# Binding an exposed strand edge of RuvC

An exposed β-strand edge offers backbone hydrogen bonds to almost any strand that can line up with it, so a selective binder must also suit the side chains around it. On the bacterial crossover junction endodeoxyribonuclease RuvC, which cleaves Holliday junctions, that means handling acidic, basic and hydrophobic groups at close quarters. All structures and binding effects described here are computed, and none has been measured.

Target sequence: MLVLGVDPGTAVTGYGLVRQGTRLEALEYGVIRTSSNLSLSERLLVIHEELTGVLGRHRVDLVAVEQVFFSRNVRTALAVGQARGVVLLTAAAAGVPVSEYTPLEVKDAVTGYGRADKRQVQAMVRSLLGLPSVPRPDDAADALAVAICGVHSRTLERMLSAGRAGRGGPGAPPGRSGAPQGGVGRGVRP

Starting minibinder, 64 residues: GELVLYAPTADLQERRVAILDEAGGSYVQRTVMPREPEGGDEYRIEVTVPPETPAVRRVAALLA

Predicted complex (target, then binder):
Amino acid sequence: MLVLGVDPGTAVTGYGLVRQGTRLEALEYGVIRTSSNLSLSERLLVIHEELTGVLGRHRVDLVAVEQVFFSRNVRTALAVGQARGVVLLTAAAAGVPVSEYTPLEVKDAVTGYGRADKRQVQAMVRSLLGLPSVPRPDDAADALAVAICGVHSRTLERMLSAGRAGRGGPGAPPGRSGAPQGGVGRGVRP
Amino acid sequence: GELVLYAPTADLQERRVAILDEAGGSYVQRTVMPREPEGGDEYRIEVTVPPETPAVRRVAALLA
């Protein structure tokens, strides 16, 4: 199970690849920075091309993206939405399903505490992935957190599906585990 | 073409990124983790830039 987490932004897009092996592992993470001298369409194209490259270098099972919050700053919300649209398009073009998570779901998945501050989340990302230091830059660390959320959510889905199949029938009542992960979603859609 | 610039340390790469940011350049900064750390593999810190990027020659001239 390999998940690409993405923290979209027109100027800076963070990404992180997390694999669930025996434990959580980071394979690659970083940021795509686009110049303010480029037009919007050129900036979006850069994001598309770079993420296509990431998806080409790895066999990604899921793209995990953080949901856009409404902001009083309409320009900020629009810029994030535009970059996010490119991420969704890029995943769909590569045939990779997408799952979306709220910031609270991401924080809860990483720390067990939905009100964790940014430093607490980043420290836990380092610990969970066994990294030598807190990942930098911040947008890459944020994208890794989103990827961890995706791994936890997809792992739970697989366990629930395997449990249903093992109980032997479409007539089995659907069970929800009551898992403490805030990002438990079934909406894997491109 | 793109240019890939490896760094032996995070400090060197942060210097490169600071120059690119100041010049208004586009780039990808990535850290690639080793596949087998016990086998002698090391993580790589790299910056990928288009060759026409402002200040690219100054950034490329920074060596370990």
């Amino acid at each position: 199970m390999l998940v690409l987490g993405v923290d979209p932004g027109t100027a800076v897009t963070g990404y992180g690849l997390v694999r669930q092996g025996t434990r959580l592992e980071a394979l690659e993470y970083g940021v795509i920075r686009t110049s303010s001298n480029l037009s919007l369409s050129e900036r979006l194209l850069v994001i598309h091309e770079e993420l296509t490259g990431v998806l080409g270098r790895h066999r990604v099972d899921l793209v995990a993206v953080e949901q856009v919050f409404f902001s009083r700053n309409v320009r900020t919300a629009l810029a994030v939405g535009q970059a996010r649209g490119v991420v969704l398009l890029t995943a769909a073009a590569a045939g990779v399903p997408v799952s979306e998570y709220t910031p609270l779901e991401v924080k809860d998945a990483v720390t067990g505490y939905g009100r964790a501050d940014k430093r607490q989340v980043q420290a836990m990302v380092r610990s969970l992935l066994g990294l030598p230091s807190v990942p930098r830059p911040d947008d890459a660390a944020d994208a890794l957190a989103v990827a961890i959320c995706g791994v936890h959510s997809r792992t739970l889905e697989r366990m629930l599906s395997a449990g249903r199949a093992g109980r032997g029938g479409p007539g089995a009542p659907p069970g929800r585990s009551g898992a403490p992960q805030g990002g438990v979603g079934r909406g894997v859609r491109p | 073409g793109e240019l890939v610039l490896y760094a032996p340390t995070a400090d060197l790469q942060e210097r490169r990124v600071a120059i690119l940011d100041e010049a208004g350049g586009s780039y990808v900064q990535r850290t690639v983790m080793p596949r087998e750390p016990e086998g002698g593999d090391e993580y790589r810190i790299e910056v990928t830039v288009p060759p026409e990027t402002p200040a690219v020659r100054r950034v490329a001239a920074l060596l370990a």

The binder's second strand lies along this edge, with binder Tyr27, Gln29 and Thr31 pairing through the backbone with target Arg33, Val31 and Tyr29, respectively. The flanking loops and the first helix add further contacts. Each variant is made from and compared with the current lead, the best design so far.

## The paired strand and its flanks

V28W and T31I, both in the binder's second strand, together give a large predicted loss. In the current lead, Val28 rests against target Ile32 and Glu50, and Thr31 against target Tyr29. The variant cannot be placed reliably on the target. Tryptophan may be too bulky for the space that valine fills, but the effects of the two changes cannot be separated.

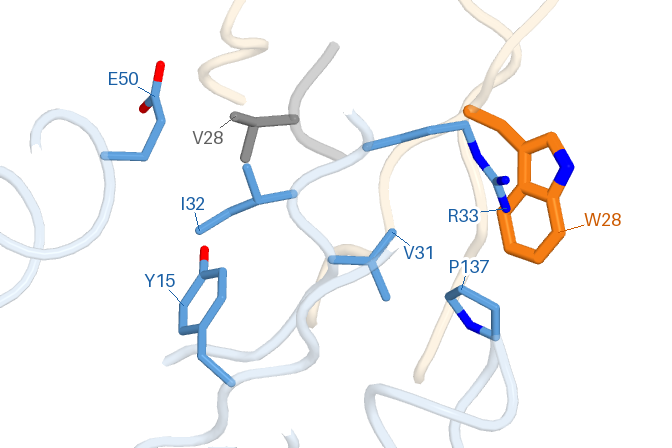
V28W laid onto the earlier design's pose near target Ile32 and Glu50, with the old side chain gray, the new one orange and target residues blue. Only one of the repeated predictions is pictured each time, with dashes for its possible hydrogen bonds; the text counts only contacts that most of the models share.

With G24D, in the loop before that strand, predicted affinity falls sharply. The backbone of binder Gly24 hydrogen-bonds to target Ser35, whereas the variant has no dependable binding mode. Glycine allows backbone angles that are costly for other residues, so this loop, with its present neighbours, may accommodate aspartate poorly.

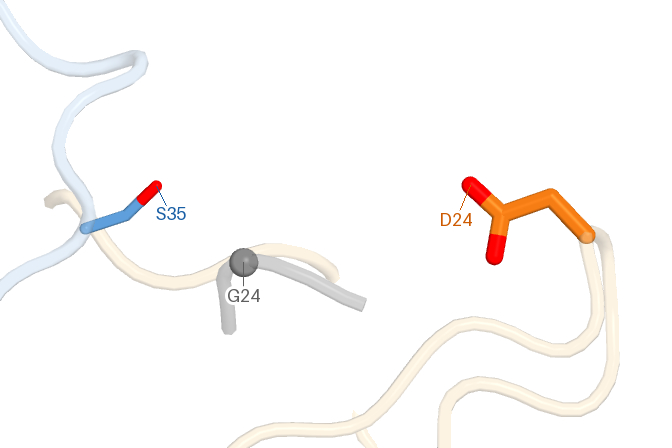
G24D laid onto the earlier design's pose, beside target Ser35.

D21E, in the first helix, makes a poorer predicted binder. Binder Asp21 forms a salt bridge with target Arg33, and glutamate keeps it while also lying against the arginine. Elsewhere, binder Arg30 loses its hydrogen bond to target Tyr15. As the charge is unchanged, the extra methylene may be nudging the binder out of its preferred alignment.

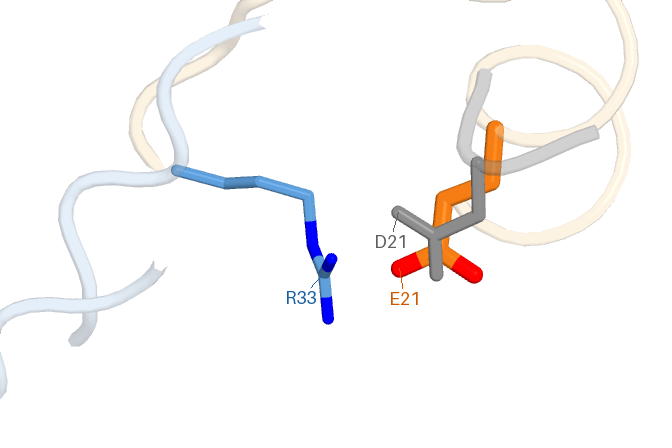
D21E beside target Arg33.

E14S, in the same helix, is expected to reduce affinity greatly. Binder Glu14 makes a salt bridge with target Arg136, and with serine the complex is no longer well defined. Serine has neither the charge nor the reach of glutamate, which suggests that this contact helps hold the helix against the target.

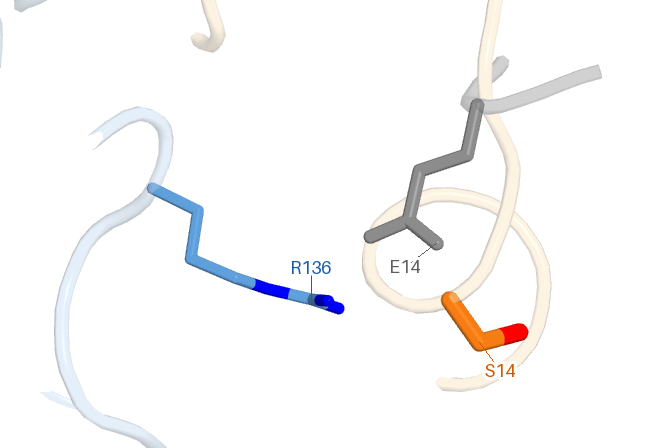
E14S laid onto the earlier design's pose, beside target Arg136.

Combining M33V, just past the paired strand, with A64R at the C-terminus brings a large predicted loss. Binder Met33 nestles among target Ala26, Leu27 and Leu131 and pairs with the Leu27 backbone, while binder Ala64 has no persistent contact. No trustworthy placement emerges for the variant. Short, branched valine plausibly fails to cover the hydrophobic patch, though the new arginine may also contribute.

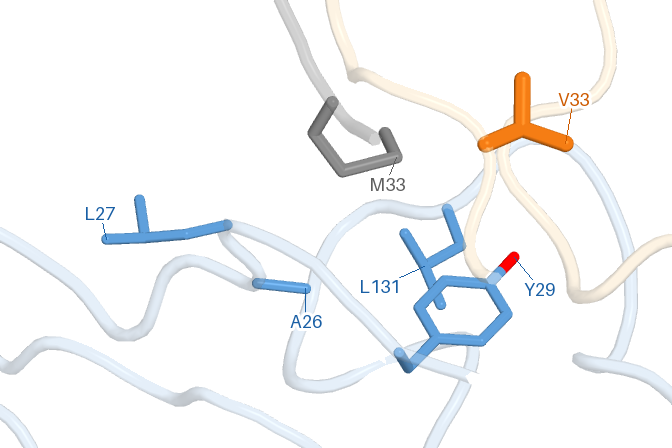
M33V laid onto the earlier design's pose, among target Ala26, Leu27, Tyr29 and Leu131.

Predicted affinity decreases steeply with R30F, within the paired strand. Binder Arg30 hydrogen-bonds to target Tyr15 and lies along target Glu28, forming a salt bridge with it. The variant's position on the target is uncertain. Phenylalanine removes a positive charge close to target Arg57, but any relief is apparently outweighed by the polar bonds that its ring cannot make.

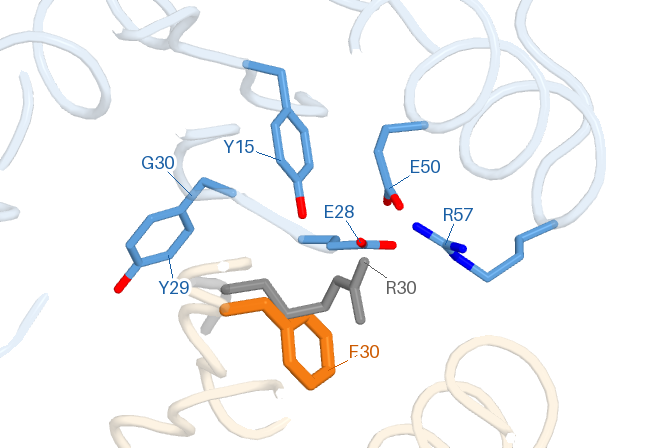
R30F with target residues including Tyr15, Glu28, Glu50 and Arg57.

## The first helix and the polar contacts along the strand

R16G, in the first helix, produces a large predicted gain. Neither arginine nor glycine at this position keeps a contact with the target. Elsewhere, binder Glu14 now leans on target Arg136 and binder Arg30 on target Tyr15, although binder Glu46 comes near the like-charged target Glu50. The helix may settle differently, but the contacts do not clearly explain so large an effect. This variant becomes the current lead.

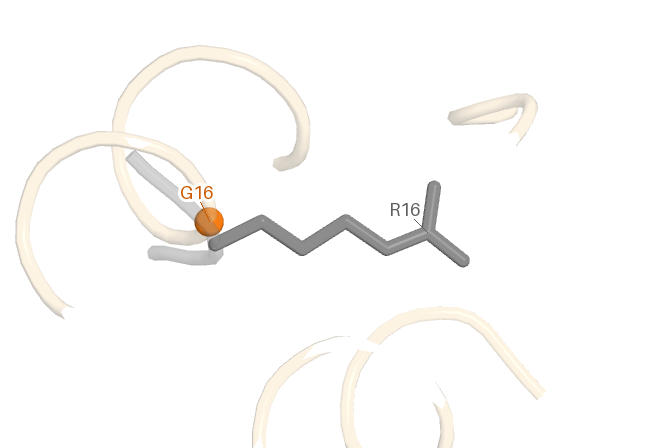
R16G, with no target residue close enough to be drawn.

The strand variant R30I is a much poorer predicted binder. In the current lead, binder Arg30 bonds to target Tyr15 and forms salt bridges with target Glu28 and Glu50. Isoleucine only grazes target Tyr15 and the stretch from Tyr29 to Val31. The binder shifts, its Gly24 and Ser26 lose their hydrogen bonds to target Ser35, and its Glu14 no longer rests on target Arg136. The arginine thus seems to help position distant parts of the interface.

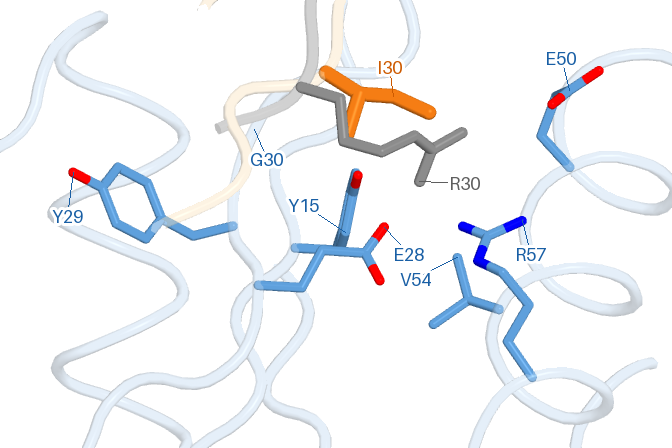
R30I with target residues including Tyr15, Glu28, Tyr29 and Glu50.

R35E, in the loop after the strand, leaves predicted affinity essentially unchanged. Binder Arg35 has no lasting target contact, while glutamate forms a salt bridge with target Arg19. An ion pair at the rim may do little more than repay the cost of displacing water and ordering the side chains. The change is not kept.

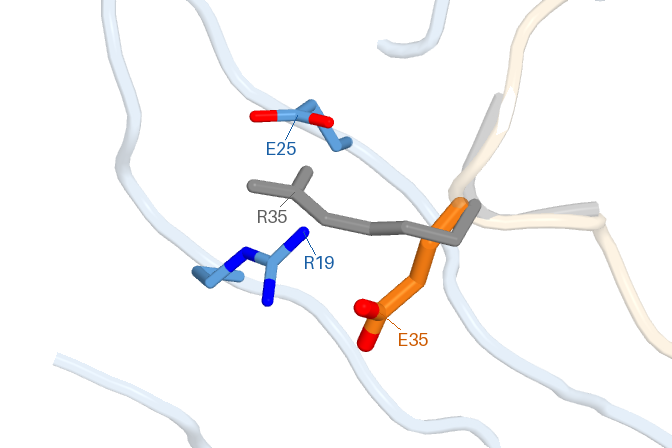
R35E near target Arg19 and Glu25.

Y27E, at the start of the strand, causes a large predicted loss. Binder Tyr27 pairs with the backbone of target Arg33, and also hydrogen-bonds to and lies against that residue. Glutamate could in principle attract the arginine, yet the variant finds no reliable fit. The broad aromatic surface probably offers something that an opposite charge cannot replace.

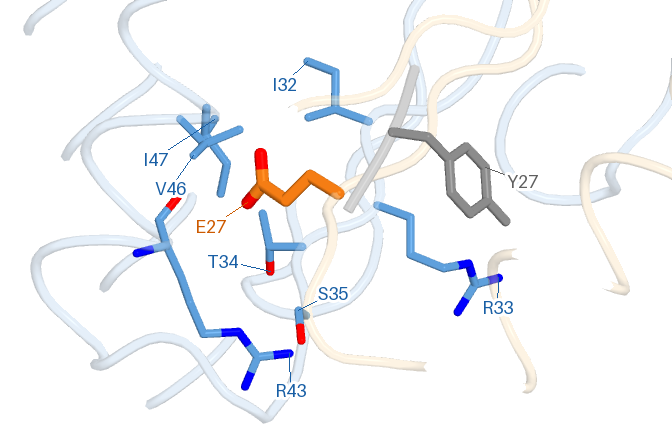
Y27E laid onto the earlier design's pose, near target Ile32, Arg33, Thr34 and Ser35.

When the strand carries both R30I and T31M, predicted affinity falls a long way. Binder Ile30 touches target Glu28 but makes none of the arginine's salt bridges or its bond to target Tyr15. Binder Met31 keeps threonine's backbone pairing and side-chain contact with target Tyr29. Binder Glu14 and Gln29 lose their close fit with target Arg136 and Pro137, respectively. R30I alone gives a large predicted loss, so it is the likely cause, and methionine does not compensate.

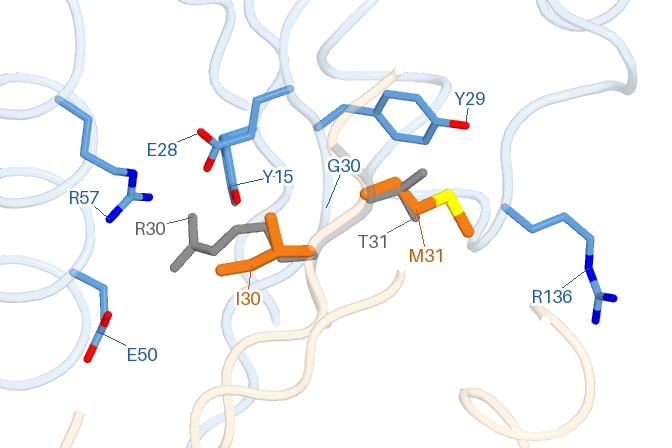
R30I and T31M with target residues including Tyr15, Glu28, Tyr29 and Arg136.

## Around target Glu50, Arg33 and the Ser35 loop

E2R, near the binder's N-terminus, is expected to enhance affinity. Binder Glu2, which sits near target Glu50 in the starting design, has no consistent contact in the current lead. Arginine forms a salt bridge with that glutamate, and the complementary charge probably accounts for the result. Binder Met33 also gains contact with target Tyr29, while binder Val28 loses contact with target Ile32. E2R joins R16G in the current lead.

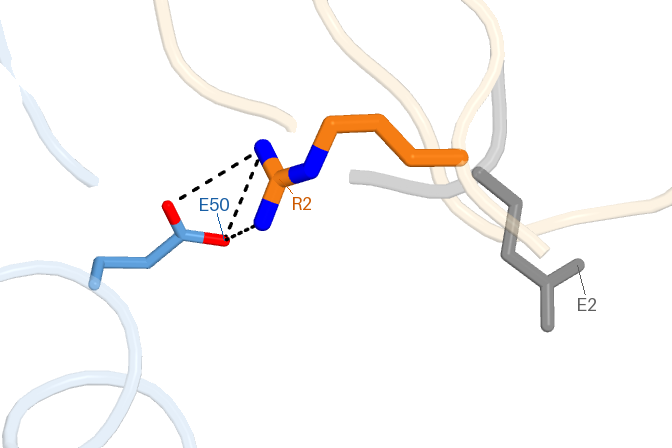
E2R beside target Glu50.

Q29Y, in the middle of the strand, makes a far poorer predicted binder. Binder Gln29 pairs with the backbone of target Val31 and touches target Pro137. The new tyrosine instead bonds to and rests on target Arg33, the usual partner of binder Tyr27. Binder Asp21 also moves against that arginine, Tyr27 no longer lies on it, and binder Met33 loses its contact with target Ala26 and its backbone pairing with target Leu27. This suggests that the strand slips by two residues, with the new tyrosine competing for the original one's place.

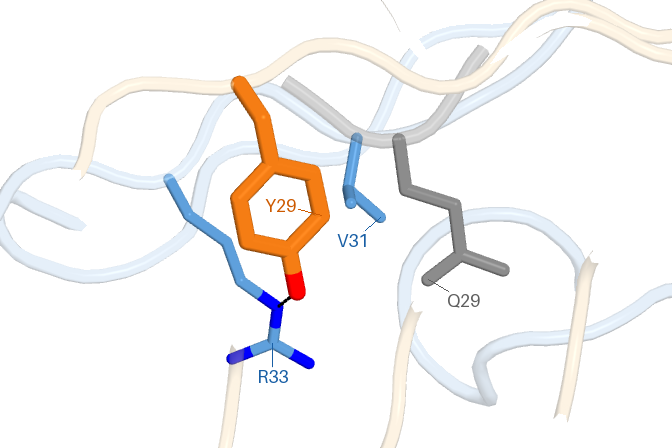
Q29Y near target Val31 and Arg33, with the old binder laid onto the new pose.

With G24D and G25I together in the loop before the strand, predicted affinity rises. Binder Asp24 keeps the backbone hydrogen bond to target Ser35, fits against target Ser35 and Ser36, and adds hydrogen bonds to both, including the Ser36 backbone. A carboxylate is a good acceptor for such hydroxyl and amide donors. Binder Ile25, like the glycine it replaces, only brushes target Arg33 and Ser35.

G24D alone gives a large predicted loss in the starting design, so context matters. Isoleucine may favor a loop shape that presents the aspartate well, but R16G and E2R are now present too, and its role is not isolated. Both loop changes are carried forward.

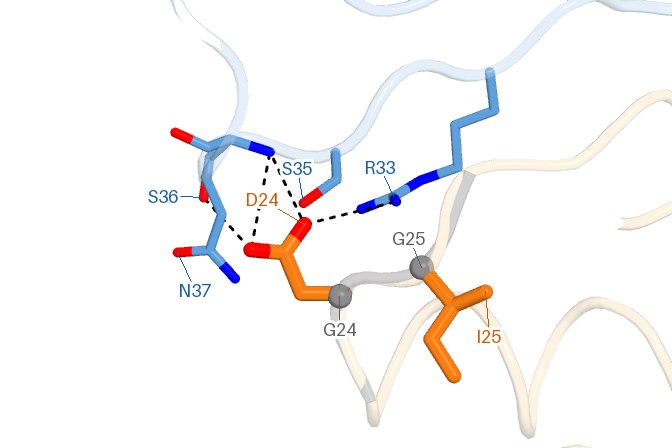
G24D and G25I beside target Arg33, Ser35, Ser36 and Asn37.

S26R with Y27W, where the loop enters the strand, gives a predicted loss. Binder Ser26 touches target Thr34 and hydrogen-bonds to the backbone of target Ser35. Arginine spreads over target Thr34, Ser35 and Val46 but lacks that bond. Binder Trp27 keeps the contacts with target Arg33 and also reaches target Val31. In addition, binder Val28 regains target Ile32, and binder Gln29 bonds to the backbone of target Arg136. The serine's hydrogen bond may be worth more than all this added contact, though either change could be responsible.

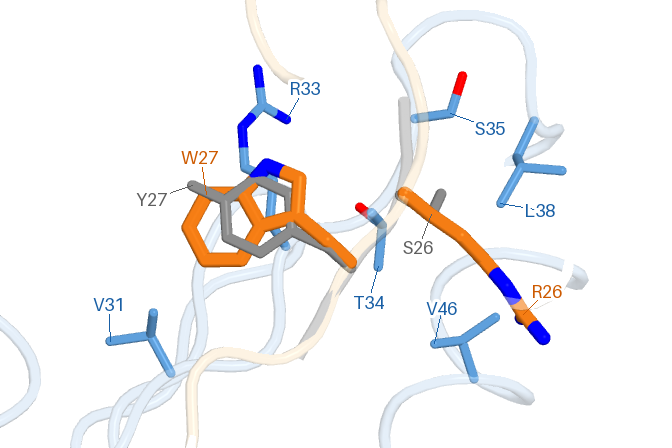
S26R and Y27W with target residues including Val31, Arg33, Thr34, Ser35 and Val46.

Predicted affinity holds about level with the loop change I25L. Both side chains merely skim target Arg33 and Ser35, and binder Asp24 gives up a hydrogen bond to Ser35 at no evident cost. Isoleucine's particular branching appears unnecessary here. The current lead retains Ile25.

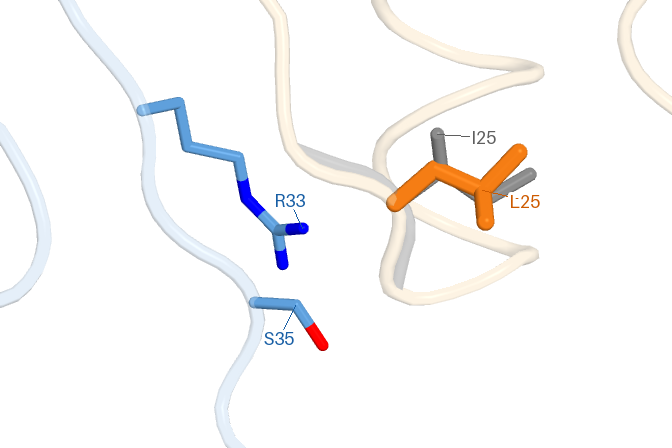
I25L near target Arg33 and Ser35.

Y27D, in the strand, is expected to reduce affinity severely. Binder Tyr27 lies against target Arg33 and pairs with its backbone, whereas the aspartate variant has no well-defined place on the target. As with glutamate, losing the ring is a plausible cause, and aspartate's low preference for β-strands may add to it.

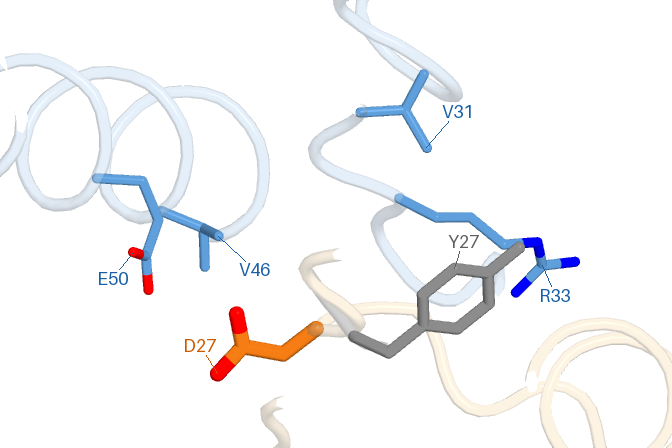
Y27D laid onto the earlier design's pose, near target Val31, Arg33, Val46 and Glu50.

## The interface as a whole

The best design overall carries E2R, R16G, G24D and G25I, and is a much better predicted binder than the starting design, with a confidently modelled interface.

Final sequence: GRLVLYAPTADLQERGVAILDEADISYVQRTVMPREPEGGDEYRIEVTVPPETPAVRRVAALLA

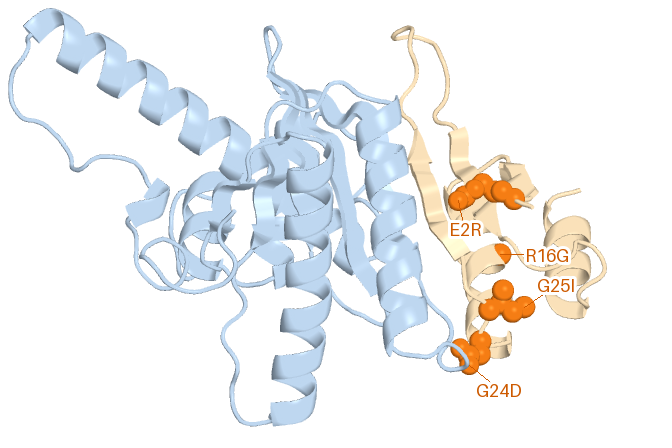
The whole final complex, with the target pale blue, the binder pale orange and the side chains that differ from the start as orange spheres.

The predictions favor a binder whose positions 27, 29, 31 and 33 pair in register with target Arg33, Val31, Tyr29 and Leu27. On that strand, they favor an aromatic side chain at 27, glutamine over tyrosine at 29, and arginine at 30 to reach target Tyr15 and Glu28. Binder Ser26, Val28, Thr31 and Met33 also seem worth keeping, though the evidence comes only from paired changes.

Around the strand, they favor binder Glu14 facing target Arg136, the short acid Asp21 facing target Arg33, and Arg2 facing target Glu50. Glycine is preferred to arginine at binder position 16, for unclear reasons. Binder Asp24 suits the target's serine loop, but is seen to do so only with isoleucine or leucine at 25 and with Gly16 and Arg2 in place.

They disfavor acids at binder position 27, hydrophobic replacements for Arg30, serine in place of Glu14, and a second tyrosine that can shift the strand's register. Extra contacts alone do not ensure a predicted gain, particularly when they come at the expense of existing hydrogen bonds.